Q: The target is a thioredoxin family protein from a Thermoplasmatota archaeon: MNNTSKDHVSQITDESFRSFIKENNKVIVLCVRHNCPYCNQYLPIVSTIAQEMDDTSFAQINISKNKKTAKNLNIRIVPTLIIFQNGKVKKGIIGMKSKGTTEKEIRLAFANTFW

The starting binder is a nanobody, numbered sequentially along its chain: QVQLVETGGGLVQAGGSLRLSCATSGFSIRYALLGWYRQAPGKERELVASIISFDDTNYADSVKGRFTISRDNAKNTISLEMNSLKPDDTAVYYCNIKHPIYPGISNWGQGTQVTVSS

Predicted starting complex, target first:
Amino acid sequence: MNNTSKDHVSQITDESFRSFIKENNKVIVLCVRHNCPYCNQYLPIVSTIAQEMDDTSFAQINISKNKKTAKNLNIRIVPTLIIFQNGKVKKGIIGMKSKGTTEKEIRLAFANTFW
Amino acid sequence: QVQLVETGGGLVQAGGSLRLSCATSGFSIRYALLGWYRQAPGKERELVASIISFDDTNYADSVKGRFTISRDNAKNTISLEMNSLKPDDTAVYYCNIKHPIYPGISNWGQGTQVTVSS
Repeated sequence: MNNTSKDHVSQITDESFRSFIKENNKVIVLCVRHNCPYCNQYLPIVSTIAQEMDDTSFAQINISKNKKTAKNLNIRIVPTLIIFQNGKVKKGIIGMKSKGTTEKEIRLAFANTFW
Repeated sequence: QVQLVETGGGLVQAGGSLRLSCATSGFSIRYALLGWYRQAPGKERELVASIISFDDTNYADSVKGRFTISRDNAKNTISLEMNSLKPDDTAVYYCNIKHPIYPGISNWGQGTQVTVSS
């Protein structure tokens, strides 16, 4: 496979957010802002996890540019990683975490079949 | 600050109907888990109905087919339409918002009394 570039974390907006979470079973959304050092450190970690989780759709959203989604999710702190399954918020991970902690939290959230 | 105010309770004859409303402010309800609970004297508070993203609803068996939960995201309101009321539905009814991202900010209203006479 000749793969010179691979985007494992989609960019989404106020216009694409709803369809992204509705049309994909397992979804991870990383909320970020411009000029956010912890977001810049976390995105590569999340991208690595996205390469390893084939069954899960990963996206990022800039909540400064996408204020409707930020308001609807009540997001104030970045980075925040939100775990969706079947269109429902399962859990949020507030702040940057290690790769291992992030993976563990995601897998536990998907293993829980309630809410 | 997040506030919830329940209205619509009262005294009603068995077989009658009531519509409860919960006005919310300070918080978007669009992706939150929203619920109506009730507590009768001497009993624990129990879930009556819940609603979450894309209008996915759940009902206690005792109210299925008689009660309908709904929400209006633009007005930030949650409603419970109660039909075919029975004396066993007598309780204080509470609305509740639970936030999966911020579990420490779950909120309750002060409740509204529903009394169903035989």

A: All structures and binding effects here are computed, and none has been tested experimentally.

Q: The first trial makes Ser53Ile in the binder's CDR2, where serine hydrogen-bonds to the backbone of target Gly87. What happens?

A: Computed binding goes down sharply, and no reliable pose emerges. Isoleucine cannot make that bond and may be too bulky here. The starting design remains the reference, the best so far.

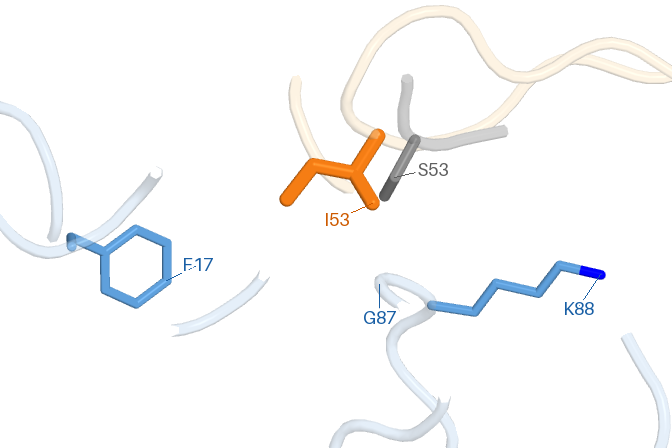
Ser53Ile near target Gly87 and Lys88, with the old side chain gray, the new one orange and target residues blue. Each close-up shows one of several predicted models, with close polar atoms joined by dashes; the text follows the consensus of the predictions, so the two can differ.

Q: What about Arg30Glu in CDR1? The arginine rests against target Asn72, close to target Arg18.

A: Computed binding goes up, making this the reference. Glu30 forms a salt bridge with target Arg18 and a hydrogen bond to target Asn72. Turning charge repulsion into attraction probably explains the gain.

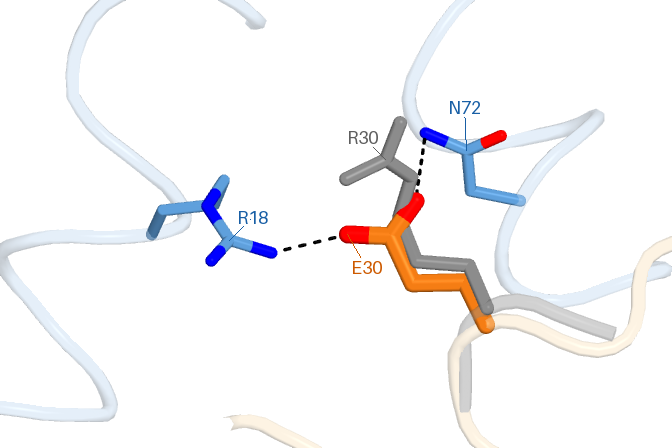
Arg30Glu with target Arg18 and Asn72.

Q: Binder Tyr31 lies against target Phe17, Ile21, Asn72, Leu73 and Val89. How does Tyr31Phe fare?

A: It lowers computed binding, so the reference stays. The ring keeps the same largely hydrophobic neighbors without its hydroxyl, and binder Ile101 gains target Ile94. These contacts don't explain the decline.

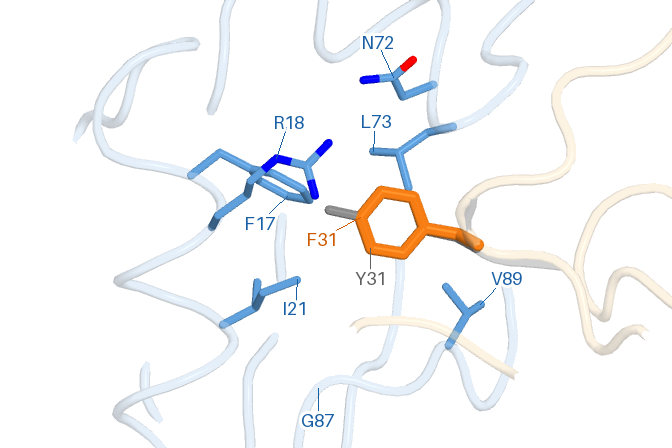
Tyr31Phe among target Phe17, Ile21, Asn72, Leu73 and Val89.

Q: The next trial combines Phe27Gly, Glu30Ser and Ile101Leu. Phe27 grazes target Asn74, Glu30 pairs with target Arg18, and Ile101 in CDR3 contacts target Ile82, Val89 and Gly92.

A: Computed binding goes down, and none is kept. Ser30 still bonds to target Asn72 but loses the salt bridge, while Leu101 only brushes its hydrophobic surroundings. Either loss could contribute.

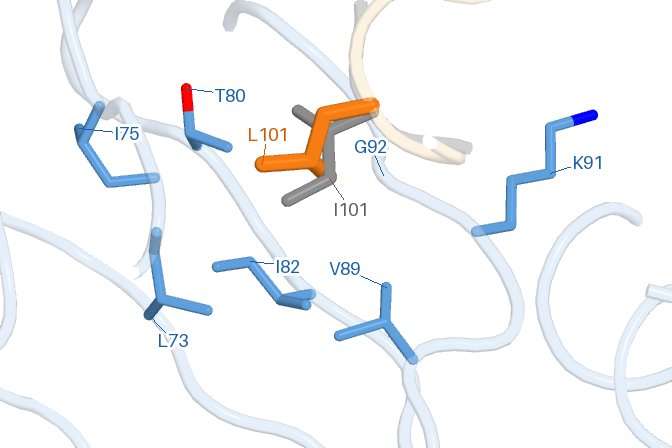
Ile101Leu near target Leu73, Ile75, Ile82, Val89 and Gly92.

Q: And Phe27Pro with Leu33Asn? In CDR1, Phe27 lightly touches target Asn74, and Leu33 leans on target Trp115.

A: Computed binding falls steeply, with no dependable pose, and both are discarded. Proline may distort the loop, and polar asparagine may suit the tryptophan poorly; their effects can't be separated.

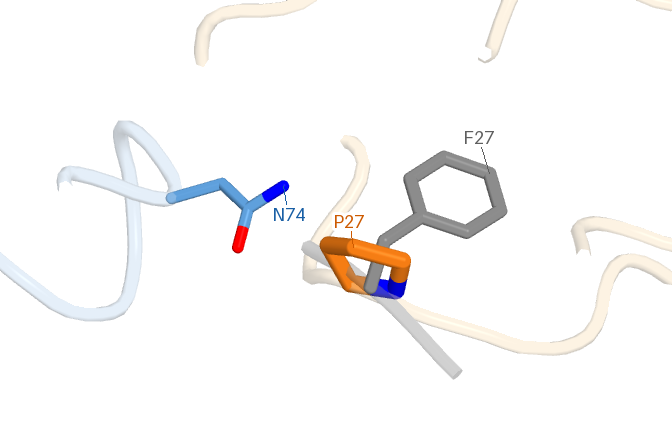
Phe27Pro beside target Asn74.

Q: Now Tyr31Phe joins Ile52Tyr and Asn58Lys. Tyr31 occupies the patch around target Phe17, Ile52 contacts target Lys88 and Trp115, and Asn58 also meets that tryptophan.

A: Computed binding rises, and all three enter the reference. Tyr52 keeps its contacts and adds a hydrogen bond to the backbone of target Val89. Phe31 reaches target Phe84, and Lys58 stays on target Trp115. Since Tyr31Phe alone was unfavorable, the gain probably involves the CDR2 mutations, perhaps through the new bond.

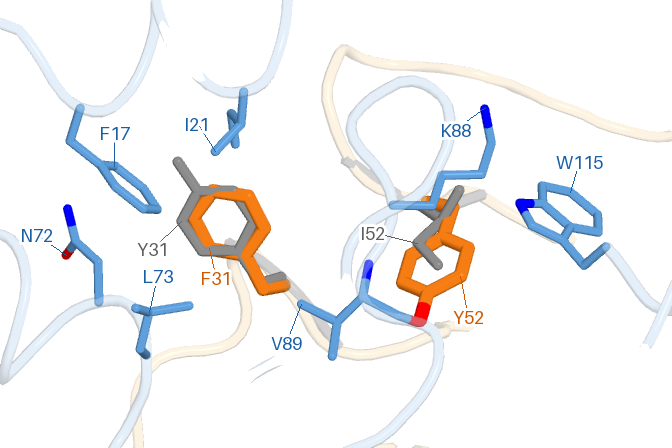
Tyr31Phe and Ile52Tyr with target Phe17, Ile21, Lys88, Val89 and Trp115.

Q: What does Leu33Ile do on its own, given that leucine sits against target Trp115?

A: Computed binding drops a long way, leaving the reference in place. Isoleucine still touches the tryptophan, but binder Phe54 loses target Arg18 and Ile21. Branching nearer the backbone may shift how the loops sit, so matching hydrophobicity seems insufficient.

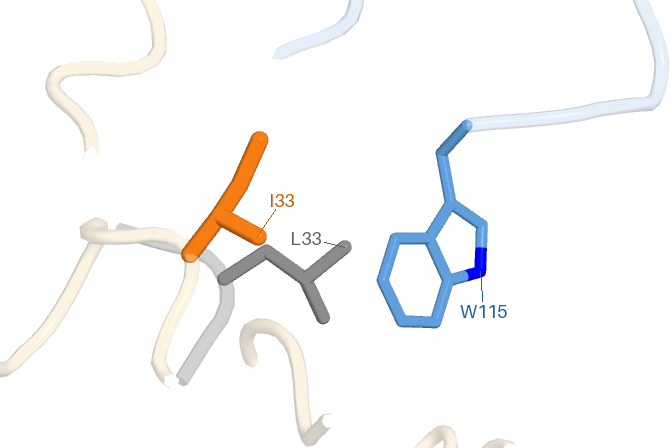
Leu33Ile beside target Trp115.

Q: Next come Ser28Asn, Glu30Arg and Ser53Thr. Ser28 touches target Asn72 and bonds through its backbone to target Asn74; Glu30 pairs with target Arg18; Ser53 bonds to target Gly87.

A: The set is dropped, as computed binding goes far down. Asn28 and Thr53 preserve those hydrogen bonds, but Arg30 again puts positive charge near target Arg18, and binder Phe31 loses target Phe84 and Val89. Repulsion likely contributes, given the earlier Arg30Glu result.

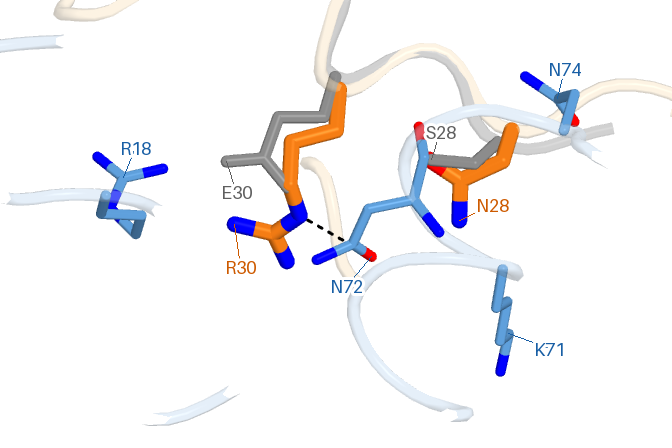
Ser28Asn and Glu30Arg with target Arg18, Lys71, Asn72 and Asn74.

Q: Suppose Leu33Ile comes with Lys98Arg. Leu33 contacts target Trp115, while Lys98 in CDR3 has no stable partner.

A: Computed binding goes down heavily, and neither is retained. Arg98 finds no partner either, and binder His99 and Tyr102 lose hydrogen bonds to target Asn74. Leu33Ile alone was costly enough to plausibly account for this.

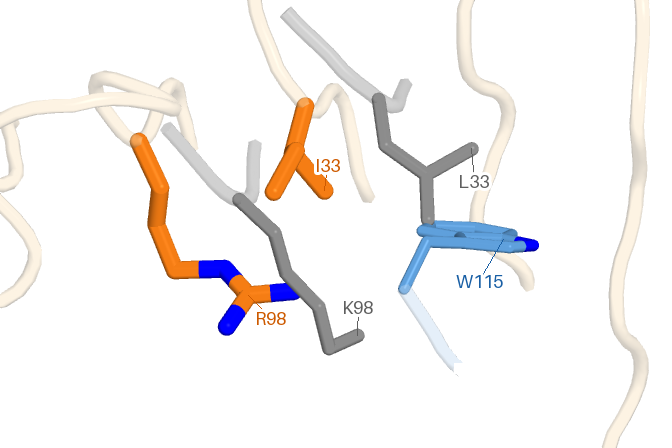
Leu33Ile and Lys98Arg with target Trp115.

Q: How about Ser53Gly with Gly104Ser? Ser53 bonds to the backbone of target Gly87; binder Gly104 makes no lasting contact.

A: Computed binding is essentially unchanged, and so is the reference. Gly53 skims target Gly87 and Lys88, Ser104 stays free, and binder Lys58 gains a bond to the backbone of target Phe114. The serine's bond appears dispensable, suggesting that bulk was isoleucine's problem.

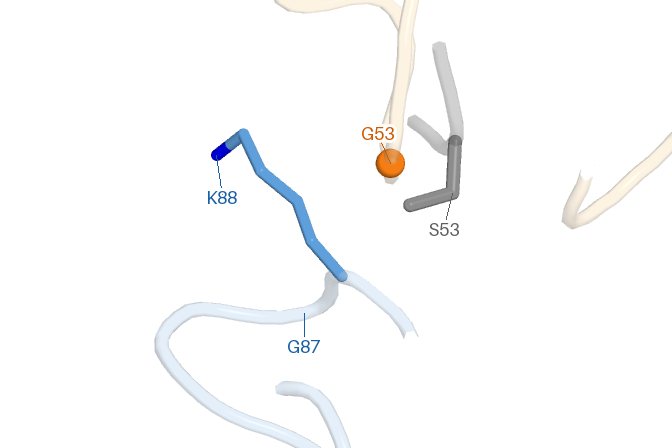
Ser53Gly near target Gly87 and Lys88.

Q: Another trial makes Tyr52Gly, Asp56Ser and Tyr102Asn. Tyr52 engages target Lys88, Val89 and Trp115, and Asp56 forms a salt bridge with that lysine. Tyr102 bonds to the backbones of target Asn74 and Arg76 and touches target Ile94.

A: Computed binding plunges, so the reference holds. Gly52 loses steady contact, Ser56 only grazes target Lys88, and Asn102 only grazes target Arg76. Removing two aromatic rings and a charge pair probably costs too much, though the shares are unknown.

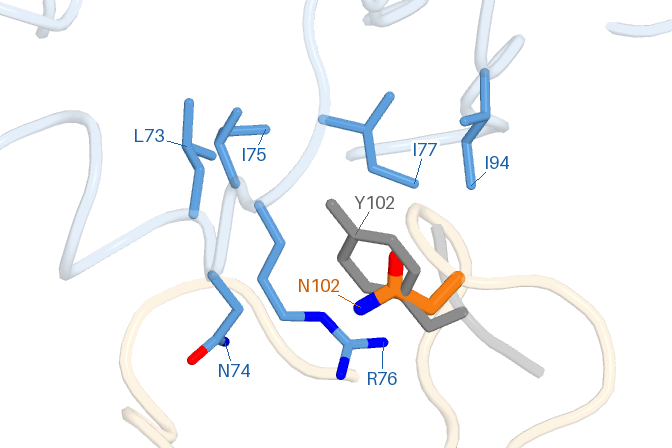
Tyr102Asn near target Asn74, Arg76 and Ile94.

Q: What if Ser53Gly is paired with His99Ser? Ser53 bonds to target Gly87, and His99 in CDR3 to target Asn74.

A: Up goes computed binding, and the pair joins the reference. Gly53 lightly touches target Gly87 and Lys88, while Ser99 has no steady contact, so the contacts offer no explanation. The earlier neutral result with Gly53 hints at His99Ser, but no trial isolates it.

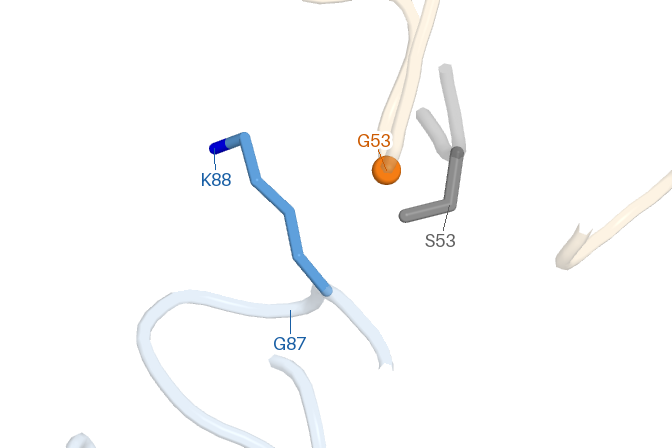
Ser53Gly beside target Gly87 and Lys88.

Q: Then Ser50Val and Gly53Tyr? In CDR2, Ser50 brushes target Trp115, and Gly53 brushes target Gly87 and Lys88.

A: Computed binding declines sharply, and both are set aside. Tyr53 bonds to target Arg18, but Val50 loses contact, binder Tyr52 loses its bond to target Val89, and binder Lys58 leaves target Trp115. A large residue at 53 may displace the loop, consistent with the isoleucine result.

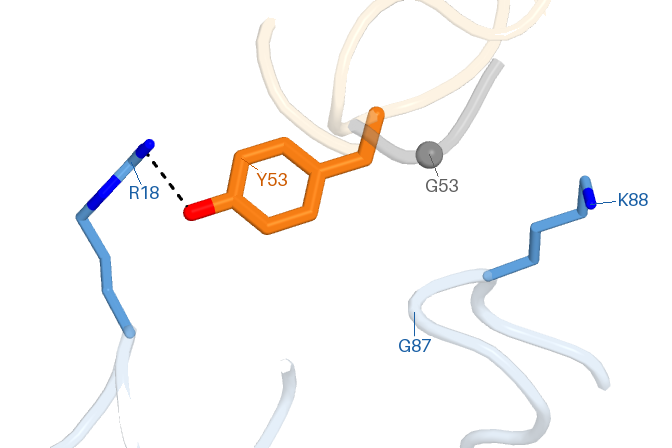
Gly53Tyr with target Arg18, Gly87 and Lys88.

Q: Tyr102Phe removes the hydroxyl from a binder residue that bonds to the backbones of target Asn74 and Arg76 and contacts target Ile94. Does it matter?

A: Computed binding holds about level, and the reference keeps tyrosine. Phe102 loses both bonds but lies against target Asn74, Ile75 and Ile94. Ring packing may matter more here than hydrogen bonding.

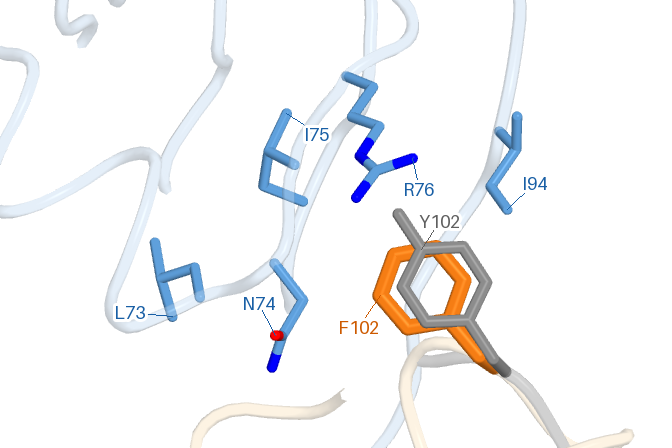
Tyr102Phe with target Asn74, Ile75, Arg76 and Ile94.

Q: Consider Phe54Pro, Lys58Leu and Pro100Ala. Phe54 covers target Arg18, Ile21, Lys22 and Gly87; Lys58 meets target Trp115; Pro100 touches target Val89.

A: There is a large drop in computed binding, and none carries forward. Ala100 contacts target Val89 and Trp115, but Pro54 and Leu58 lose their hold. Losing the broad phenylalanine contact is a plausible contributor.

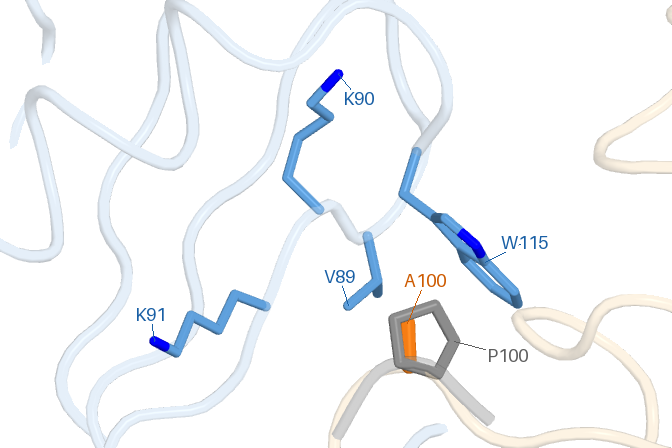
Pro100Ala near target Val89 and Trp115.

Q: What of Phe27Met with Phe54Trp? Phe27 rests on target Asn74, and Phe54 on target Arg18, Ile21, Lys22 and Gly87.

A: Computed binding goes down substantially, leaving the reference as it is. Met27 keeps its contact, while Trp54 loses target Arg18. The larger ring may fit poorly, although methionine could share responsibility.

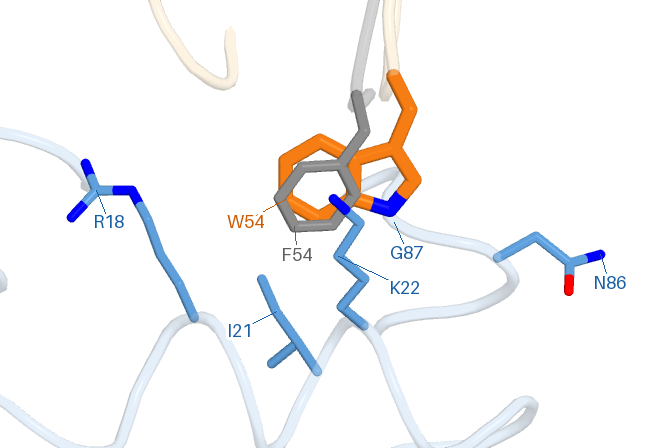
Phe54Trp with target Arg18, Ile21, Lys22 and Gly87.

Q: And Ser28Gln with Lys58Leu? Ser28 contacts target Asn72 and Asn74, and Lys58 contacts target Trp115.

A: Computed binding weakens, so neither stays. Gln28 keeps the backbone bond to target Asn74 and adds target Lys71, but Leu58 loses the tryptophan. Leucine's shape may not suit that contact.

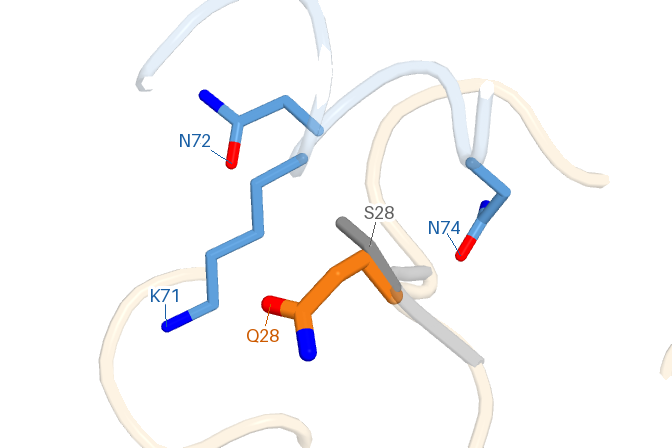
Ser28Gln with target Lys71, Asn72 and Asn74.

Q: What follows from Phe31Ser, Leu33Met and Lys58Trp? Phe31 nestles among target Phe17, Ile21, Asn72, Leu73 and Phe84, while Leu33 and Lys58 touch target Trp115.

A: Computed binding goes down steeply, and the reference stands. Ser31 bonds to the backbone of target Asn72 but packs only against target Leu73. Met33 keeps the tryptophan, Trp58 loses it, and binder Glu30 loses its salt bridge. Vacating the hydrophobic patch probably contributes.

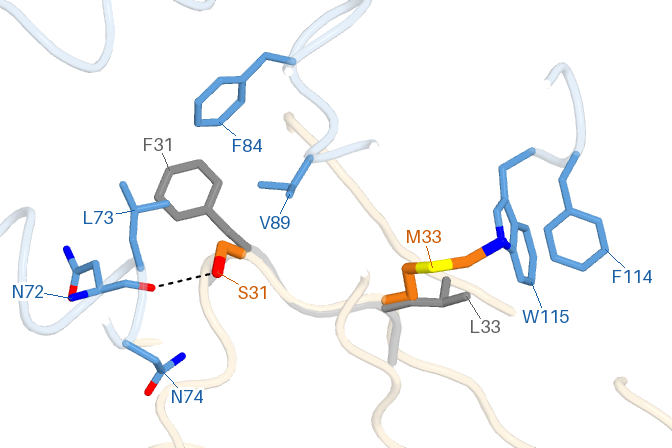
Phe31Ser and Leu33Met near target Asn72, Leu73, Phe84 and Trp115.

Q: Which design is best overall?

A: The one carrying Arg30Glu, Tyr31Phe, Ile52Tyr, Ser53Gly, Asn58Lys and His99Ser has computed binding far above the start, with a confidently predicted interface: QVQLVETGGGLVQAGGSLRLSCATSGFSIEFALLGWYRQAPGKERELVASIYGFDDTKYADSVKGRFTISRDNAKNTISLEMNSLKPDDTAVYYCNIKSPIYPGISNWGQGTQVTVSS

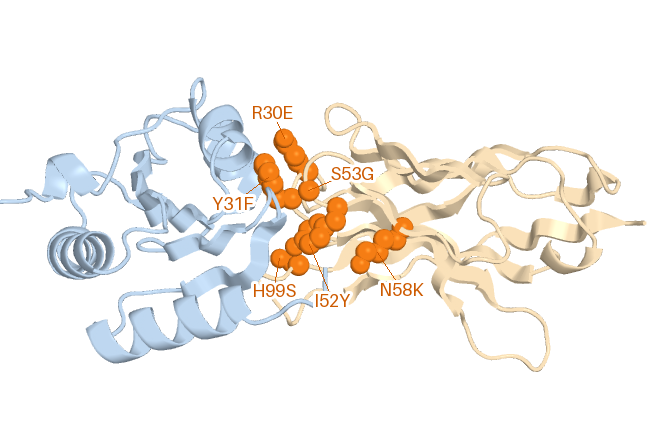
The final complex, target pale blue and binder pale orange, with side chains that differ from the start as orange spheres.

Q: What does this target want from a binder?

A: The predictions favor an acidic residue at binder position 30, facing target Arg18, and an aromatic ring at 31 on the hydrophobic patch around target Phe17 and Leu73. They favor leucine at 33 against target Trp115, a small residue at 53, and tyrosine or phenylalanine at 102 near target Ile94.

With less certainty, since these changed only in combinations, they favor binder Tyr52 bonding to the backbone of target Val89, Phe54 over target Ile21, Asp56 paired with target Lys88, Lys58 on target Trp115, and Ile101 against target Ile82 and Val89.

The predictions argue against positive charge at binder position 30, isoleucine at 33, bulk at 53, and stripping away the aromatic side chains that carry the interface.